The target is a type VII toxin-antitoxin system MntA family adenylyltransferase antitoxin from Clostridia.

Target sequence: YMMNNTEIIKVIHDIFTRDDIDACYIFGSFLTSRFTEQSDIDIAIVGNIELEDRLYIEGILEEKLNRSIDLVNIEELPKNIQLQIVSRNKKIIFKENENTDRYLYELDTWYKEDYPFWLKLQREMGYEVQ

Starting nanobody, numbered sequentially along the chain: QVQLVESGGGLVQPGGSLRLSCAASGFNFRLYDMNWVRQPPGKGLEWVSDIYLFDGSTTYVDSVEGRFTIIRDNDKKMVYLQMTSLKTEDTAVYYCAKDTVYLLPLSIDHEGQGTQVTVSS

The two are predicted to dock like this:
Amino acid sequence: YMMNNTEIIKVIHDIFTRDDIDACYIFGSFLTSRFTEQSDIDIAIVGNIELEDRLYIEGILEEKLNRSIDLVNIEELPKNIQLQIVSRNKKIIFKENENTDRYLYELDTWYKEDYPFWLKLQREMGYEVQ
Amino acid sequence: QVQLVESGGGLVQPGGSLRLSCAASGFNFRLYDMNWVRQPPGKGLEWVSDIYLFDGSTTYVDSVEGRFTIIRDNDKKMVYLQMTSLKTEDTAVYYCAKDTVYLLPLSIDHEGQGTQVTVSS
């Protein structure tokens, strides 16, 4: 039996409905034409869960969804990648609270104050930037 | 206390144009995606468009792509929907919405009465 995208989203939502998770995003190929039955599901969270809990959640999701799950704390990613995830509306869960307000404020500050210089540096070194 | 006040609807002929406006207050406007949703007569809510917080990128439901344009003005805390080449199926009450979760059955917090758009010969 093969789950459709709505069923996948519901499973993820139910697993991440918990007090220590403030936001949950799906990113990567999901809901794009590149997404296949062999594709990983990439999940980024705002919250503070221990590595052991992340591995446990990945295991549960992999069993329920029959595919690989890549679960990360969003703040562990490079800031430019965080912008791509948050700027693309793939929210599964989002609680308006002190933690998400602070996270978005800090990321917006980096975008306004640091991103232009980071971008200029990448281009001067010959990197293509998304 | 979030407030969203829609305006600019009306009666137009097919092929016509309208610009809808939404005045926002009571939250940090720059830090949230903004959306337009609509409710056609006798139907449920339908997501129309969004505009993302950081880069201002936009997405549209397929049926309006190329005809509608969502615009935000962070300084004035305004969202607009520029509608062109209107069709009778665009007839609906239009609502602006803050930061909607789109990946589940549509659930929005709509604070205003919306604004009626009627496209009729």

Every structure and every effect on binding described here is a computed prediction, not a measurement.

With Asp33Ala, the first candidate is expected to bind more tightly than the starting nanobody. Binder Asp33 forms a salt bridge with target Lys91, whereas alanine has no lasting partner. Elsewhere, binder Leu53 now meets target Val86, and binder Tyr102 meets target Ile9 and Leu31. A carboxylate is costly to strip of water, so exchanging this ion pair for nonpolar contact may be a net gain. The candidate becomes the working design.

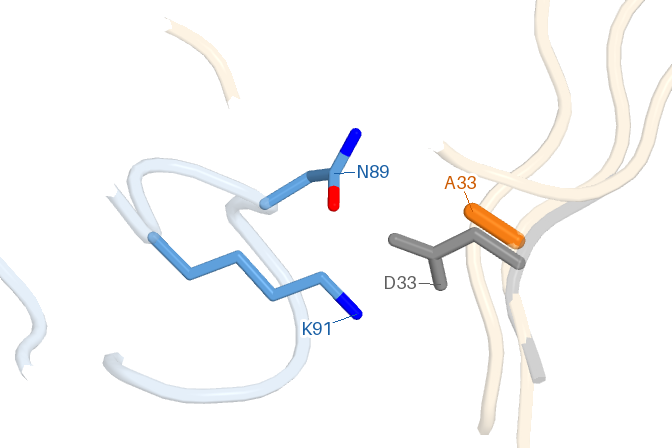
Asp33Ala beside target Asn89 and Lys91, with the old side chain in gray, the new one in orange and target residues in blue. Each close-up shows one of several predicted models, with close polar atoms joined by dashes; some don't hold up in repeat predictions, and the text doesn't count them.

Val101Asn with Tyr102Arg is a probable impairment to predicted binding. Binder Val101 lies against target Ile92 and Ile93, while asparagine instead hydrogen bonds to the Ile92 backbone. Binder Tyr102 contacts target Ile9 and Leu31 and shares a backbone hydrogen bond with target Lys91, but arginine only grazes target Asn89. Polar side chains seem ill suited to this largely nonpolar surface, although the two effects cannot be separated. Neither mutation is kept.

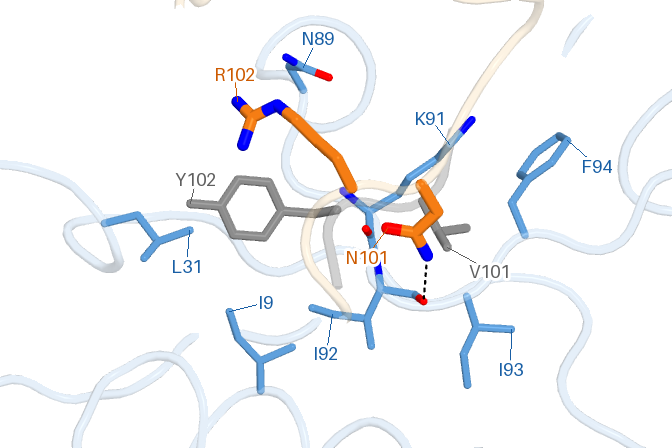
Val101Asn and Tyr102Arg with target Ile9, Leu31, Asn89, Lys91, Ile92 and Ile93.

Once Thr100Lys is introduced, the nanobody is predicted to be neither a tighter nor a weaker binder. Threonine brushes target Lys91, and the longer lysine brushes target Asn89 as well, without engaging either firmly. The working design retains threonine.

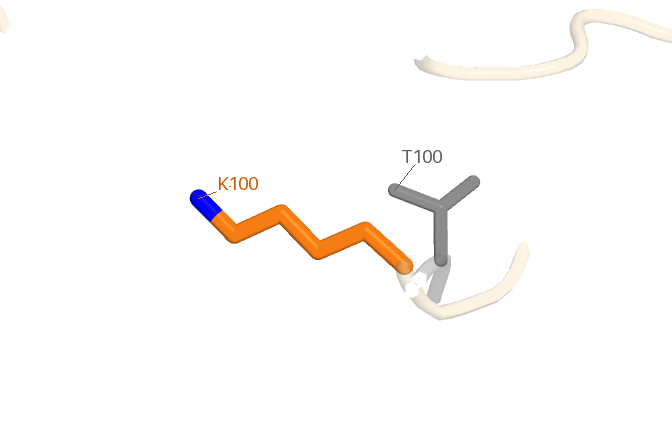
Thr100Lys, with no target residue near enough to be drawn.

If Asp50Glu is made, the binder is expected to bind the target about equally well. The extra methylene turns a marginal contact with target Asn89 into a hydrogen bond. Such a bond displaces others to water, which may explain the lack of benefit. The mutation is not carried forward.

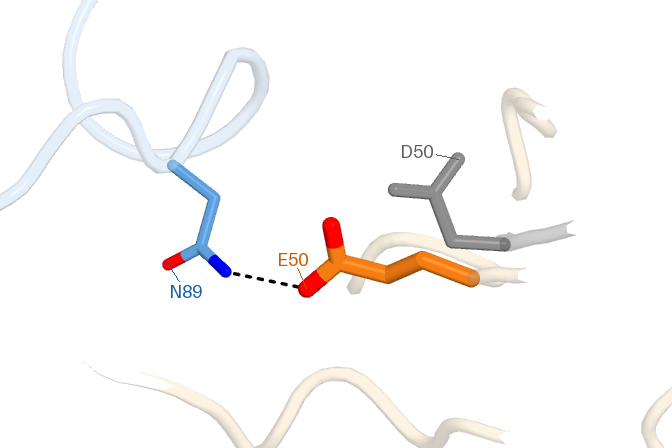
Asp50Glu next to target Asn89.

With Tyr32Ala applied, predicted binding is greatly reduced. The binder's tyrosine ring rests against target Phe94 and Glu96, and alanine keeps hold of neither. Binder Asp99 also ends up near the like charge of target Glu96. Lost aromatic packing, perhaps compounded by repulsion, is the likely cause, and Tyr32 stays.

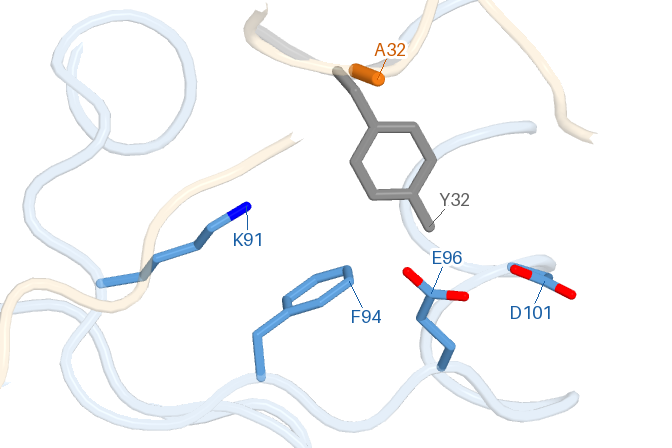
Tyr32Ala among target Lys91, Phe94, Glu96 and Asp101.

With Phe54Ser and Leu103Thr, the binder is expected to bind far less tightly. Binder Phe54 sits among the target's helical residues Leu83, Val86, Leu107, Asp108 and Tyr111, and its backbone hydrogen bonds to that tyrosine. Binder Leu103 touches target Ile9 and His13. The candidate cannot be placed reliably on the target, so its contacts are unknown. Serine would plausibly leave a hydrophobic pocket unfilled, but its effect is not isolated. Both mutations are dropped.

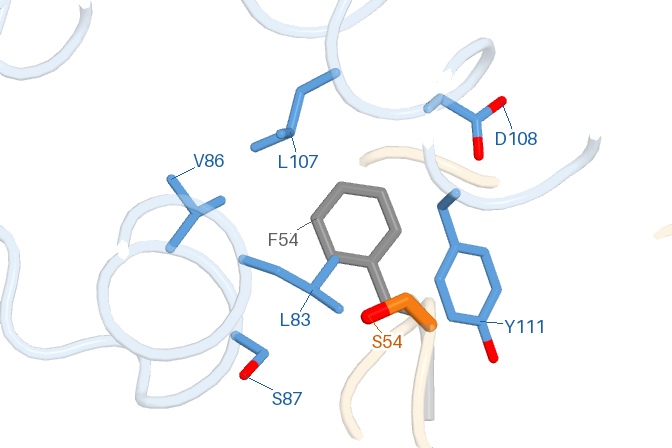
Phe54Ser, laid onto the working design's pose, with target Leu83, Val86, Leu107 and Tyr111.

For Leu53Tyr, the prediction is a severe impairment. Leucine contacts target Val86, whereas tyrosine reaches target Tyr111, and neighboring binder Phe54 loses target Val86 and Leu107. The larger ring appears to unseat its neighbor, and gains elsewhere, including a salt bridge from binder Asp55 to target Arg88, do not compensate. Leucine remains in the working design.

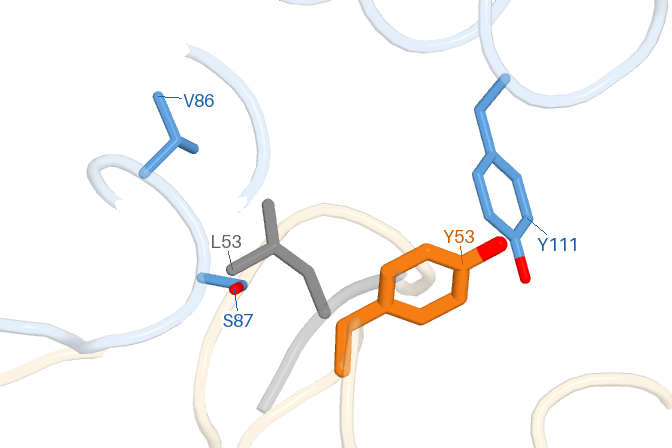
Leu53Tyr with target Val86, Ser87 and Tyr111.

Once Tyr32Pro and Phe54Asn are introduced, the nanobody is modelled as a much weaker binder. It gives up both the ring against target Phe94 and Glu96 and the ring between the target's helices, and no dependable bound arrangement emerges. Proline may also distort the binder's loop, while asparagine is a poor match for nonpolar walls. Either mutation could be responsible, and neither is retained.

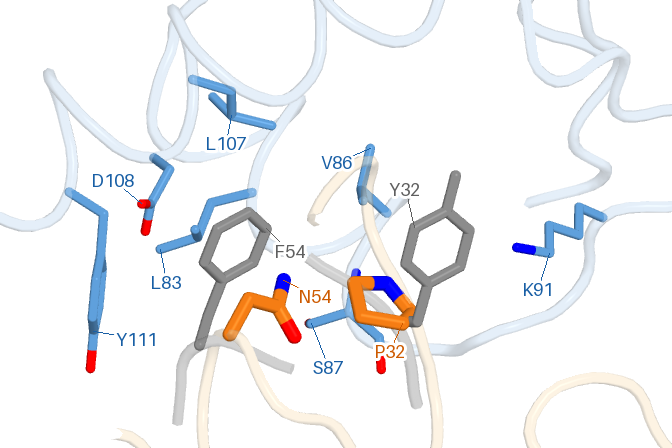
Tyr32Pro and Phe54Asn, superposed on the working design's pose, with target Leu83, Val86, Lys91, Leu107 and Tyr111.

If Tyr52Asn and Leu103Gly are made, the binder is predicted to bind the target better. Binder Tyr52 leans on target Ser87 and Asn89; asparagine stays against Ser87 and hydrogen bonds to its backbone, while binder Leu53 picks up the contact with Asn89. Glycine gives up leucine's packing with target Ile9 and His13, leaving only a faint touch on Ile9. A compact polar group may fit better beside target Ser87, though glycine's flexibility could also contribute. Both mutations enter the working design.

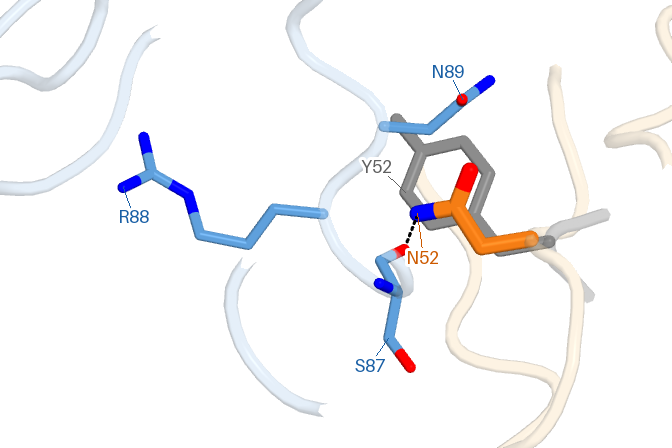
Tyr52Asn alongside target Ser87, Arg88 and Asn89.

With Ser57Thr applied, computed binding is maintained. Serine only skims target Ser87 and threonine has no persistent contact, which suggests a position at the margin of the interface. The working design is unchanged.

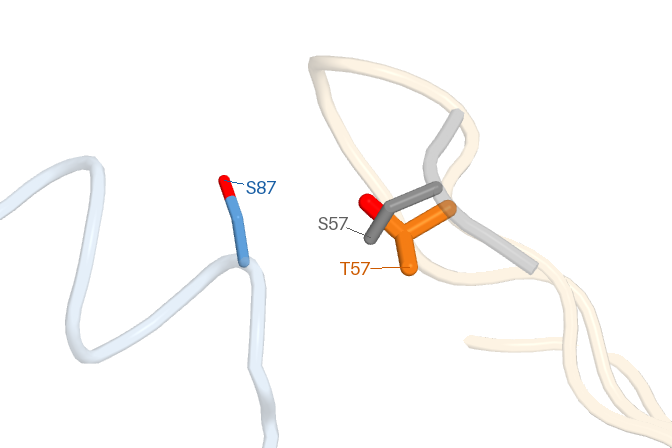
Ser57Thr near target Ser87.

With Leu53Gln, the binder is expected to bind much less tightly. Leucine fits against target Val86 and Asn89, but glutamine scarcely reaches the valine. Binder Tyr32 also loses target Glu96, which now lies near the like charge of binder Asp99. Taken with the tyrosine variant, this suggests that position 53 needs both nonpolar character and moderate size. Leucine is kept.

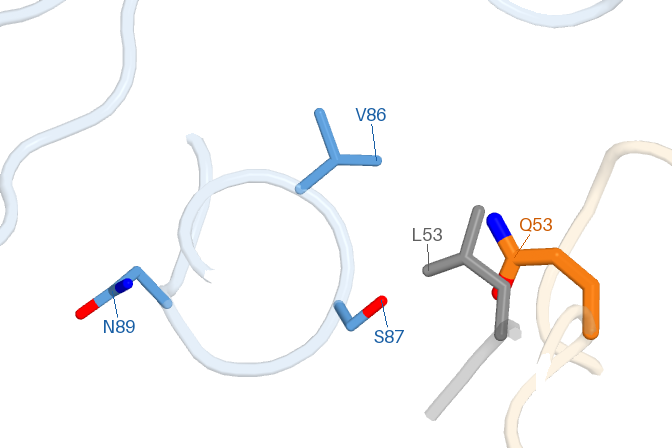
Leu53Gln with target Val86, Ser87 and Asn89.

Thr100Lys, tried on the working design that now carries Asn52 and Gly103, is a probable improvement in predicted binding. As before, threonine lightly touches target Lys91, and lysine adds an equally light touch on target Asn89. These contacts do not explain why the outcome differs in this background. Lys100 joins the working design.

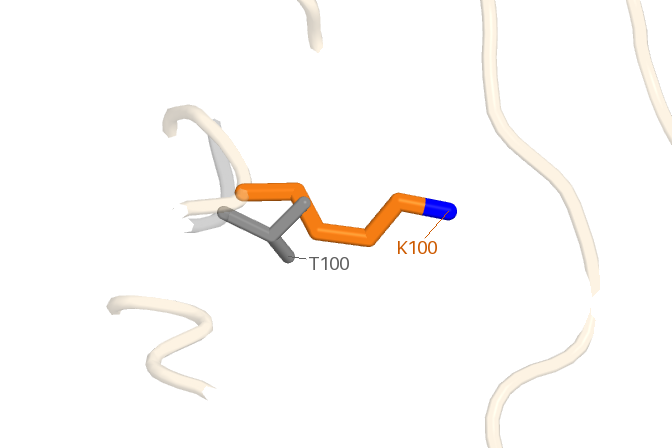
Thr100Lys in the updated working design, with no target residue within drawing range.

Once Asn52Ser and Asp55Tyr are introduced, the nanobody is predicted to become a tighter binder. Serine, like asparagine, hydrogen bonds to target Ser87. Binder Asp55 makes only glancing contact with target Ser87 and Tyr111, whereas tyrosine spreads across target Leu83, Gln84, Ser87, Tyr111 and Tyr115. Binder Phe54 gains target Ser87, and binder Leu53 lets go of target Asn89. A broad ring with a polar tip plausibly suits this mixed helical surface, although neither mutation is tested alone. Both are carried forward.

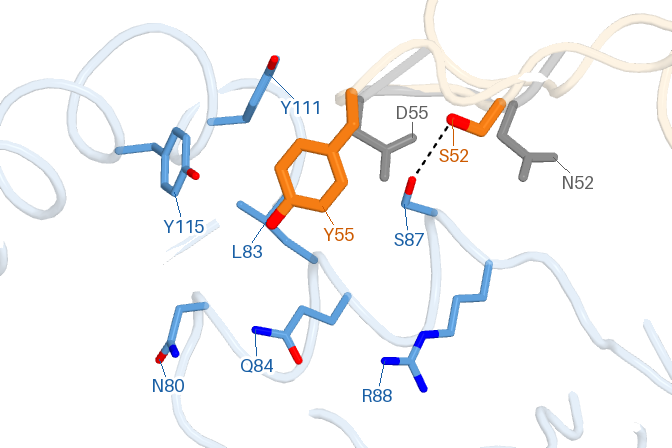
Asn52Ser and Asp55Tyr with target Leu83, Gln84, Ser87, Tyr111 and Tyr115.

If Lys98His is made, the binder is expected to bind the target far worse. Lysine's salt bridge with target Glu96 gives way to a hydrogen bond from the shorter, mostly neutral histidine. Binder Asp99 now sits close to that glutamate, and binder Ser52 and Leu53 lose their hydrogen bonds to target Ser87. The positive charge probably both holds the target's carboxylate and offsets the binder's adjacent one. Lys98 stays.

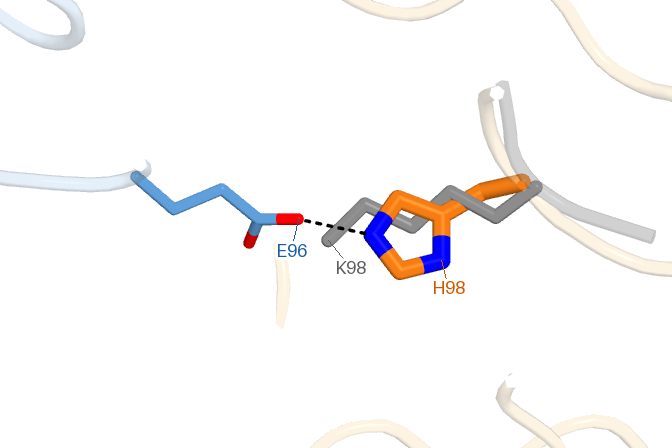
Lys98His opposite target Glu96.

With Tyr32Lys and Leu104Asp applied, modelled binding is sharply reduced. Lysine forms a salt bridge with target Glu96, replacing tyrosine's hydrogen bond to it and the ring's packing against target Phe94 and Glu96. Binder Leu104 lies along target Ile9 and Lys10, where aspartate finds no stable partner. The new ion pair apparently cannot repay the packing lost at the two sites, and the candidate is set aside.

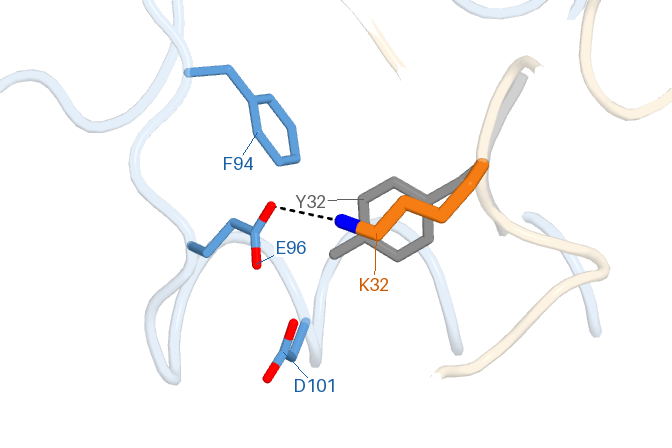
Tyr32Lys with target Phe94, Glu96 and Asp101.

With Asp99Pro, the binder is expected to hold the target far less tightly. Aspartate hydrogen bonds to target Asn89 and forms a salt bridge with target Lys91. Proline hardly meets that lysine, and binder Val101 loses contact with it too. The missing polar bonds are a likely cause, though proline's constraint on the backbone may add to it. The working design keeps Asp99.

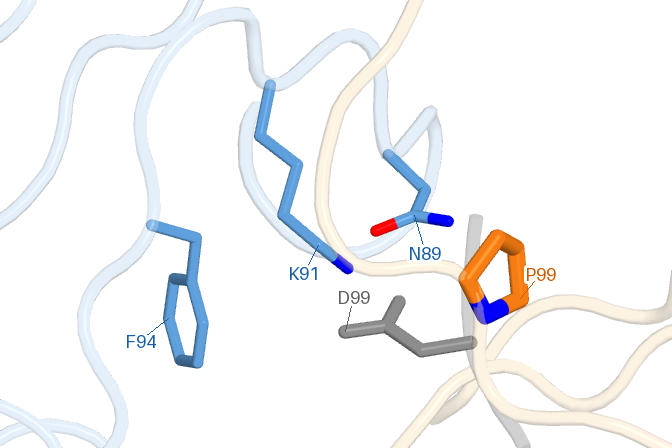
Asp99Pro beside target Asn89, Lys91 and Phe94.

Phe54Ser with Val101Thr is a probable, and large, impairment to predicted binding. Serine removes the ring from the pocket lined by target Leu83, Val86, Leu107 and Tyr111, and threonine puts a hydroxyl where valine meets target Lys91 and Ile92. The candidate's placement is too uncertain to assign new contacts. Every candidate lacking Phe54 behaves this way, which points to the ring, although each also carries another mutation. Neither change is adopted.

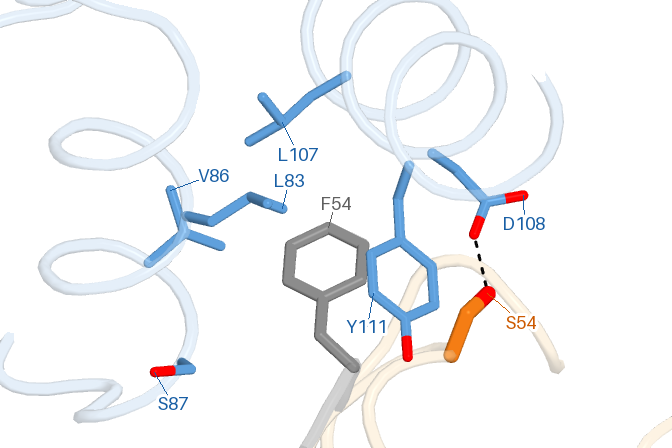
Phe54Ser with target Leu83, Val86, Ser87, Leu107, Asp108 and Tyr111.

The best of the series is the working design completed by Asn52Ser and Asp55Tyr. Relative to the start it carries Asp33Ala, Tyr52Ser, Asp55Tyr, Thr100Lys and Leu103Gly. It is predicted to bind far better, and its interface is modelled with confidence.

Final sequence: QVQLVESGGGLVQPGGSLRLSCAASGFNFRLYAMNWVRQPPGKGLEWVSDISLFYGSTTYVDSVEGRFTIIRDNDKKMVYLQMTSLKTEDTAVYYCAKDKVYGLPLSIDHEGQGTQVTVSS

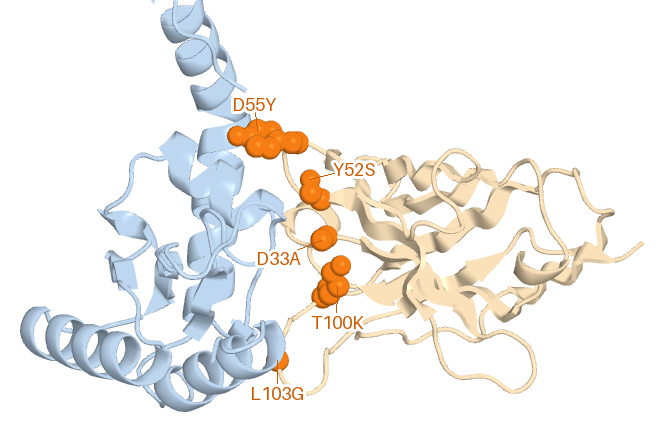
The whole final complex, with the target in pale blue, the binder in pale orange and side chains that differ from the start as orange spheres.

Against this target, the predictions favor a binder that covers the helical surface around target Leu83, Val86 and Tyr111 with a cluster of side chains: phenylalanine at 54, tyrosine at 55 and a medium aliphatic residue, leucine, at 53. Beside them, they favor a small residue at 52 that can hydrogen bond to target Ser87. Another aromatic anchor, binder Tyr32, belongs against target Phe94 and Glu96. The preferred charges are specific: positive at binder 98 for target Glu96 and negative at binder 99 for target Lys91, with alanine preferred to a further acid at binder 33.

On the less direct evidence of paired mutations, the predictions also favor keeping binder Val101, Tyr102 and Leu104 against target Ile92, Leu31 and Ile9, respectively. Binder position 103 can do without a side chain, 50 and 57 tolerate conservative changes, and lysine at 100 helps in only one of the backgrounds tried. The changes to avoid are removing the aromatic anchors, making position 53 bulkier or polar, removing the charges at 98 or 99, and trading nonpolar packing at 101, 102 and 104 for polar or charged groups.